# Refining a nanobody against a bacterial acylphosphatase

Target, bacterial acylphosphatase: MPAKKILYSGRVQGVGFRYSTKQIASGFEVTGSVKNLPDGRVELLACAQDAEELEAFLAAIDESSLGSLIKERETTAVTPPAGMRGFVIER

Starting nanobody binder, numbered sequentially along the chain: QLQLVESGGGLVQAGGSMRLSCAASRNIRIHLMGWHRQAPGKQRELVAKIGYRKADYADSVKGRFTISRDNTKNTVYLQMNSLKVEDTAVYYCAAQLTPELPPYWGQGTQVTVSS

Predicted complex (target, then binder):
């Protein structure tokens, strides 16, 4: 199961980024989490059954109103965390 | 910028079937797509929606209607079977990138189910 961790930089905290990301996720069969990091970035962890759906979800974030708030993206392929259910906001 | 054009509506007898199409003017691969309907004197209501592949239906149409999409043609379909007189309405296609943003709407196609 393909999974990625994305670190978003820019005007991404305090702007509803996590909430909007979760709303976008509701249109995809993705599991994972989104949280604010202490360094001002947002961490997205996303997992899907196939790479095409995962990439479509990430593209939806970029093409949404959130896209103009993102200045940089750091993307890493990861192993899916055990026990992940649904798509949640973490604090 | 996104334009949606519905087609396939018309007159059909109760118990019949009809297929609606919604052609989009640009790529809709990442949009939440939906069909809504509005009967005379009533509020517009959601009929069916489809994300990347997951579909959801209003209770009144479950088992009778099927939403599908063909992203290579930028088109969404609504297959309507076992039609009832109460299904009579103008059917609208909607496209939405996020639930918080206003959807793009088509102009609608009339479906009339006669007894």
């Amino acid at each position: 199961m393909p999974a990625k961790k994305i670190l978003y930089s820019g005007r991404v905290q305090g702007v509803g980024f996590r909430y909007s990301t979760k709303q976008i996720a509701s249109g995809f069969e993705v599991t994972g989490s989104v949280k604010n990091l202490p360094d001002g970035r947002v961490e997205l962890l996303a997992c899907a059954q196939d790479a095409e759906e995962l990439e479509a979800f990430l593209a939806a974030i970029d093409e949404s109103s959130l896209g103009s708030l993102i200045k940089e993206r750091e993307t890493t392929a990861v192993t899916p965390p055990a026990g992940m259910r649904g798509f949640v906001i973490e604090r | 910028q996104l334009q949606l054009v519905e087609s396939g509506g018309g007159l059909v007898q109760a118990g019949g079937s009809m297929r609606l199409s919604c052609a989009a003017s640009r790529n809709i691969r990442i949009h939440l797509m939906g069909w809504h309907r509005q009967a005379p004197g009533k509020q517009r209501e959601l009929v069916a929606k489809i994300g990347y592949r997951k579909a959801d239906y209003a209770d009144s149409v479950k088992g009778r209607f099927t939403i599908s999409r063909d992203n290579t043609k930028n088109t969404v379909y609504l297959q309507m079977n076992s039609l009832k007189v109460e299904d009579t309405a103008v059917y609208y296609c909607a496209a939405q990138l996020t639930p918080e943003l206003p959807p793009y709407w088509g102009q609608g196609t009339q479906v009339t189910v006669s007894s």

Every structure and effect described here is computed by a prediction model, not measured.

## Step 1

Q: Is K54→D likely to make the binder stickier toward the target?

A: No, it is predicted to be far less sticky, so the starting design stays. Binder K54, in the CDR2 loop, only grazes target E29. Aspartate reverses its charge beside that glutamate, so repulsion may explain why such a marginal contact matters.

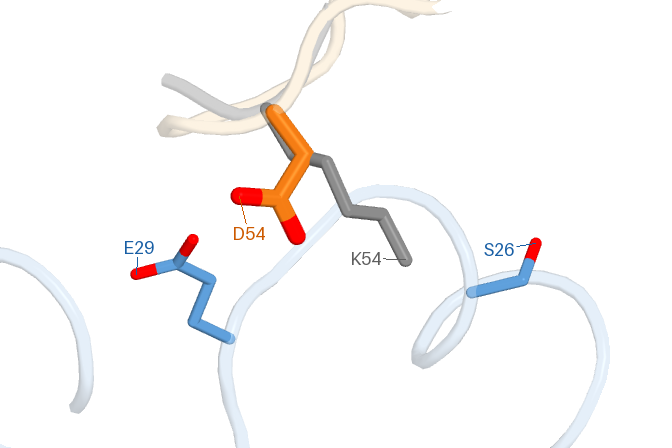
K54→D overlaid on the earlier pose near target S26 and E29, with the old side chain gray, the new one orange and target residues blue. Throughout, dashed lines are the polar contacts of just the one model drawn; the text follows the consensus of the predictions, so the two can differ.

## Step 2

Q: What's the verdict on R29→S + Y52→E + R53→Q?

A: Unfavourable, with far weaker predicted binding. Binder Y52 rests against target F28, E52, E53 and A56, while binder R53 forms salt bridges with target D50 and E53. Binder R29 makes only glancing contact. The variant cannot be placed reliably, plausibly because it loses a ring and two positive charges while bringing an acid to an acidic patch.

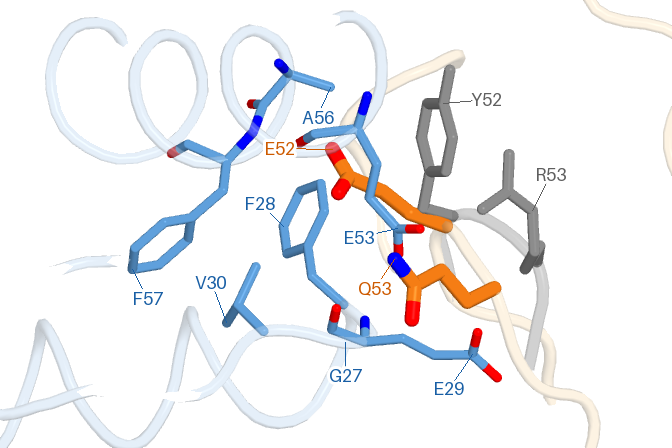
Y52→E + R53→Q overlaid on the earlier pose, near target F28, E29 and E53.

## Step 3

Q: Could G51→R + R53→H + K54→A boost the binder's affinity?

A: No, predicted binding falls sharply, and no dependable complex emerges. Binder G51 just reaches target G27, where arginine may lack room. Histidine, shorter and mostly neutral, is probably a poor replacement for the binder's salt-bridging R53. No single substitution can be blamed.

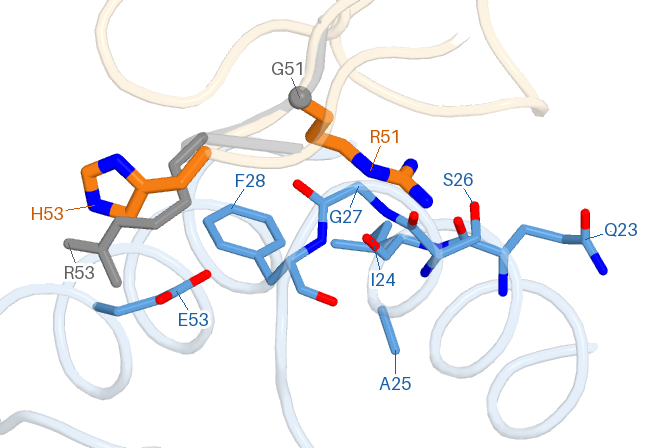
G51→R + R53→H on the earlier pose, beside target G27, F28 and E53.

## Step 4

Q: Will the target be bound less tightly after I30→D + T98→K?

A: Yes, much less tightly in the prediction. Binder I30, in CDR1, lies along a target helix at A56, A59, A60 and E63. Binder T98, in CDR3, meets target I24 and S64. The new contacts are uncertain, but burying charges against these partly nonpolar surfaces is probably costly.

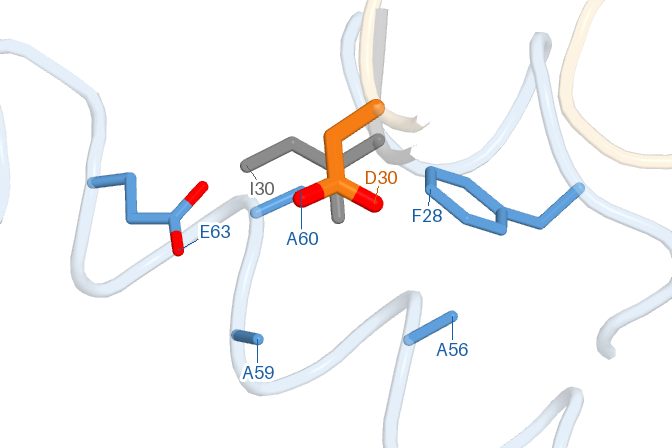
I30→D with target A56, A59, A60 and E63.

## Step 5

Q: Is I30→R + Y52→K likely to make the binder stickier?

A: No, it is expected to be far less sticky, with no clear binding position. Both original side chains touch target A56 and nearby glutamates. Positive charges might seem to suit those acids, but apparently cannot replace the packing of a branched hydrocarbon and an aromatic ring.

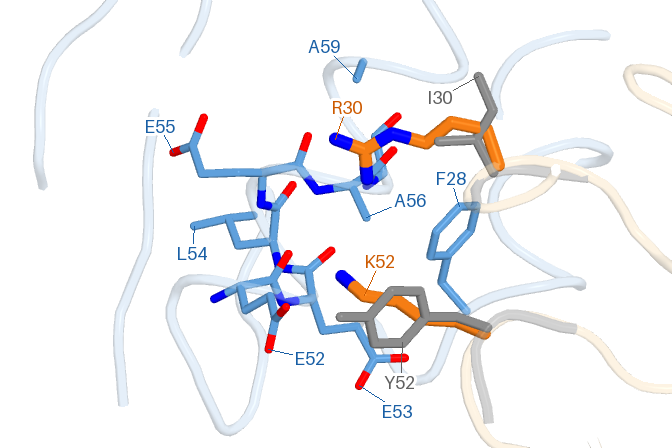
I30→R + Y52→K on the earlier pose, near target F28, E52, E53 and A56.

## Step 6

Q: What's the verdict on Y52→P?

A: Unfavourable, with weaker modelled binding, so the starting design remains the best design so far. Besides packing its ring, binder Y52 makes a backbone-to-backbone hydrogen bond with target G27. Proline removes the aromatic surface and constrains the backbone, possibly disturbing both interactions, though the variant's placement is uncertain.

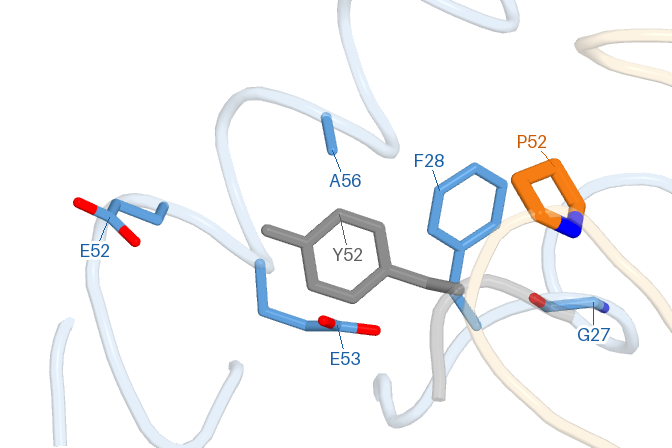
Y52→P with target G27, F28 and A56.

## Step 7

Q: Could Y52→F + T98→A + E100→N boost affinity for the target?

A: Yes, predicted binding improves, making this the best design so far. Binder F52 keeps tyrosine's packing and its backbone bond to target G27, suggesting the hydroxyl is dispensable. Binder A98 retains target I24 and trades S64 for Q23. Where binder E100 only brushes target S20, N100 settles against target Q23. Shedding a negative charge may help, but the three substitutions share the credit.

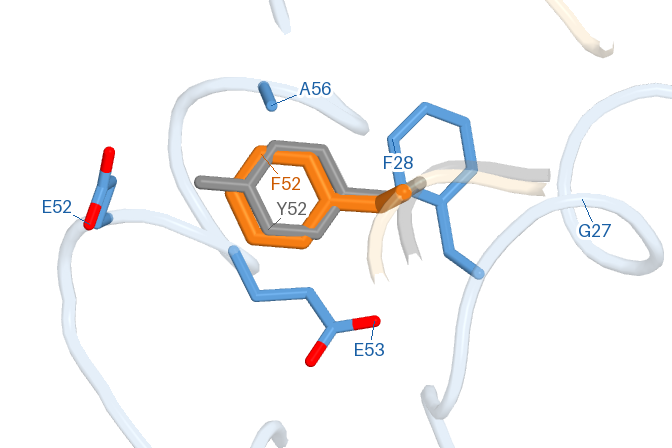
Y52→F with target G27, F28, E52, E53 and A56.

## Step 8

Q: Will the target be held less tightly after L97→F?

A: Yes, far less tightly by prediction, and the step 7 design stands. Binder L97 leans on target S64, whereas the variant has no trustworthy bound arrangement. Both side chains are hydrophobic, and the contacts do not explain the loss.

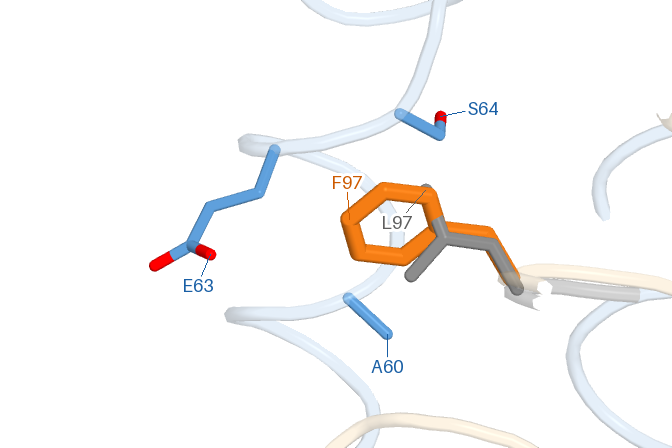
L97→F beside target A60, E63 and S64.

## Step 9

Q: Is R29→G + F52→Y + L97→G likely to give a stickier binder?

A: No, it is computed to be far less sticky, and its position is unresolved. Glycines remove the binder side chains that touch target A56 (R29) and S64 (L97), and may loosen two loops. Tyrosine fits binder position 52 in the starting design, so the glycines are the likelier cause.

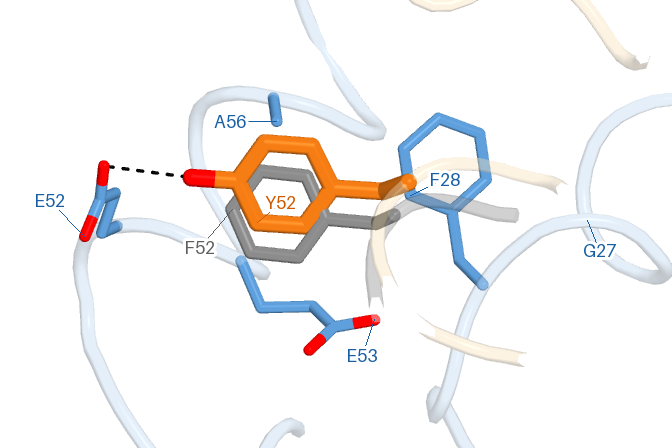
F52→Y near target G27, F28 and A56.

## Step 10

Q: What's the verdict on R29→Q + R53→H?

A: Unfavourable: predicted binding is much weaker, with no reliable fit. Binder R29 touches target A56, and binder R53 pairs with target D50 and E53. Losing both arginines probably weakens attraction to this acidic region, though their contributions cannot be separated.

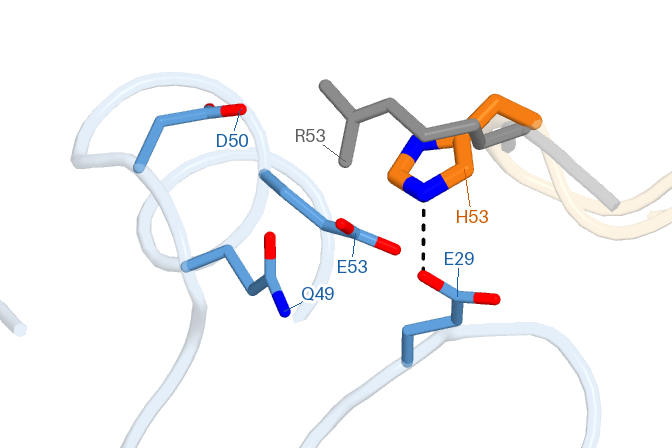
R53→H with target E29, Q49, D50 and E53.

## Step 11

Q: Could F52→L + R53→W strengthen the binder's hold?

A: No, modelled binding drops steeply, leaving the step 7 design in place. The new contacts cannot be established. Leucine lacks the flat ring that meets target F28, and bulky, uncharged tryptophan cannot form salt bridges with target D50 and E53. Hydrophobicity alone seems insufficient here.

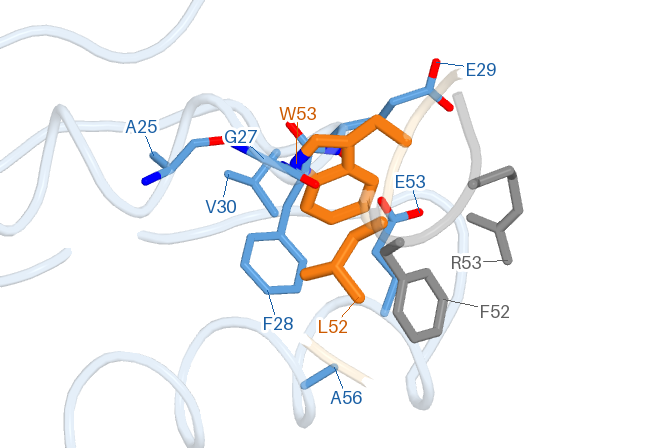
F52→L + R53→W on the earlier pose, near target F28, E29 and E53.

## Step 12

Q: Will the target be bound less tightly after H31→M + L97→F?

A: No, it is predicted to be bound more tightly, and both substitutions carry forward. Binder F97 covers target A60 and E63 as well as leucine's partner, S64. Binder N100 also gains packing with target Y19 and a hydrogen bond to target S20.

Only H31→M separates this variant from step 8, so phenylalanine's effect depends on it. Neither histidine nor methionine there contacts the target steadily, which suggests an indirect influence, perhaps on loop shape.

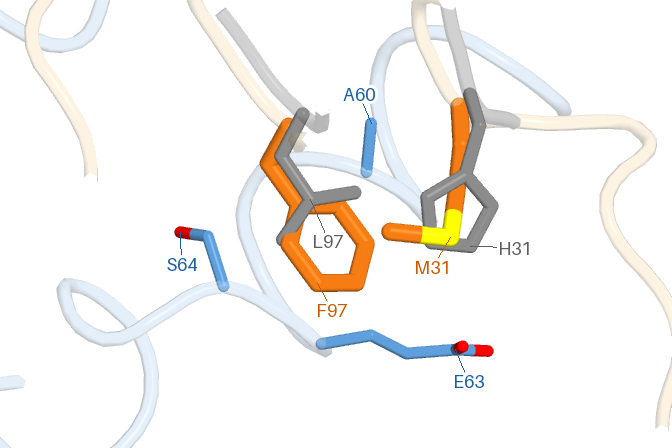
H31→M + L97→F with target A60, E63 and S64.

## Step 13

Q: Is G51→L + F97→N + A98→H likely to make the binder stickier?

A: No, far less sticky in the model, which finds no convincing complex. Asparagine gives up the ring lying across target A60, E63 and S64. Leucine and histidine add bulk near target G27 and Q23/I24 respectively, so crowding may compound the lost packing.

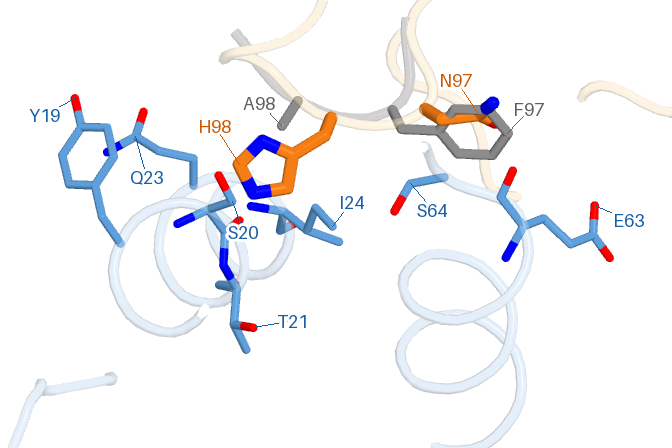
F97→N + A98→H on the earlier pose, near target Q23, I24, E63 and S64.

## Step 14

Q: What's the verdict on I28→V?

A: Favourable: predicted binding improves over the step 12 design, and V28 joins the best design so far. This binder CDR1 position has no lasting target contact before or after. The smaller side chain may help the loop settle, but the contacts offer no explanation.

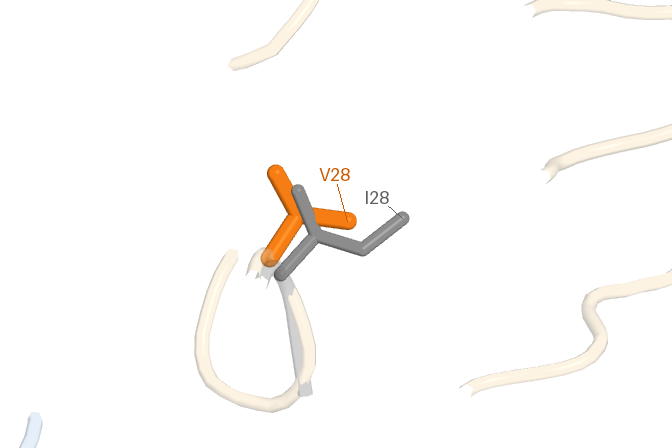
I28→V, with no target residue close enough to draw.

## Step 15

Q: Could I30→L + F52→Y + P99→H boost the binder's affinity?

A: No, it reduces predicted binding and is set aside. Binder L30 keeps isoleucine's partners. Binder Y52 retains the backbone bond but loses contact with target E52, and binder H99 gives up proline's contact with target Q23. Either loss could contribute, as could leucine's different shape.

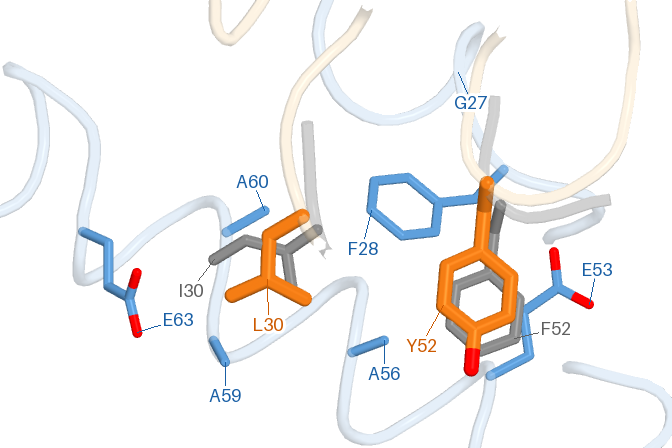
I30→L + F52→Y with target F28, A56, A60 and E63.

## Step 16

Q: Will the target be gripped less tightly after R53→K + P99→A + N100→F?

A: Yes, the predicted grip is far weaker, with no settled placement, so the step 14 design stays. Lysine keeps the charge but may not bridge target D50 and E53 as arginine does. Alanine may loosen the loop at target Q23, and phenylalanine's side chain cannot hydrogen-bond to target S20.

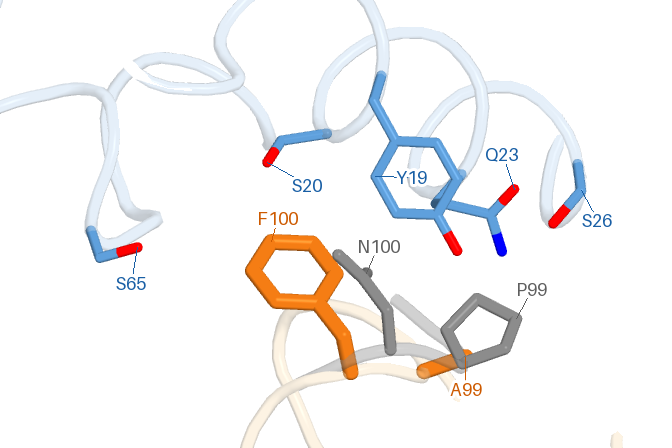
P99→A + N100→F near target Y19, S20 and Q23.

## What this target wants from a binder

The best design overall comes from step 14 and is predicted to bind far better than the start. It carries I28→V + H31→M + Y52→F + L97→F + T98→A + E100→N.

Final sequence: QLQLVESGGGLVQAGGSMRLSCAASRNVRIMLMGWHRQAPGKQRELVAKIGFRKADYADSVKGRFTISRDNTKNTVYLQMNSLKVEDTAVYYCAAQFAPNLPPYWGQGTQVTVSS

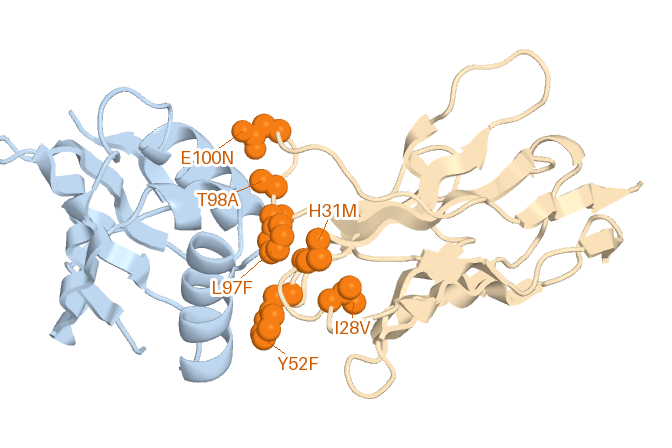
The final complex, with the target pale blue, the binder pale orange and changed side chains as orange spheres.

The predictions favour a hydrophobic centre. Binder I30 lies on the target helix around A56 and A60, and aromatic binder F52 meets target F28 while its backbone bonds to target G27. Binder F97 extends this surface to target S64, but is favoured only alongside binder M31.

Around that centre, they favour binder arginines facing acids: R53 with target D50 and E53, and R29, which in the final complex forms a salt bridge with target E52. In CDR3, small A98, rigid P99 and neutral, polar N100 suit the target helix from Y19 to I24. Binder V28 helps without steady contact.

The predictions disfavour acids in CDR2, charges at binder position 30, bulk at 51, and loss of the ring at 52 or the arginine at 53. Most of these preferences rest on combined substitutions, so they are less certain for any one position.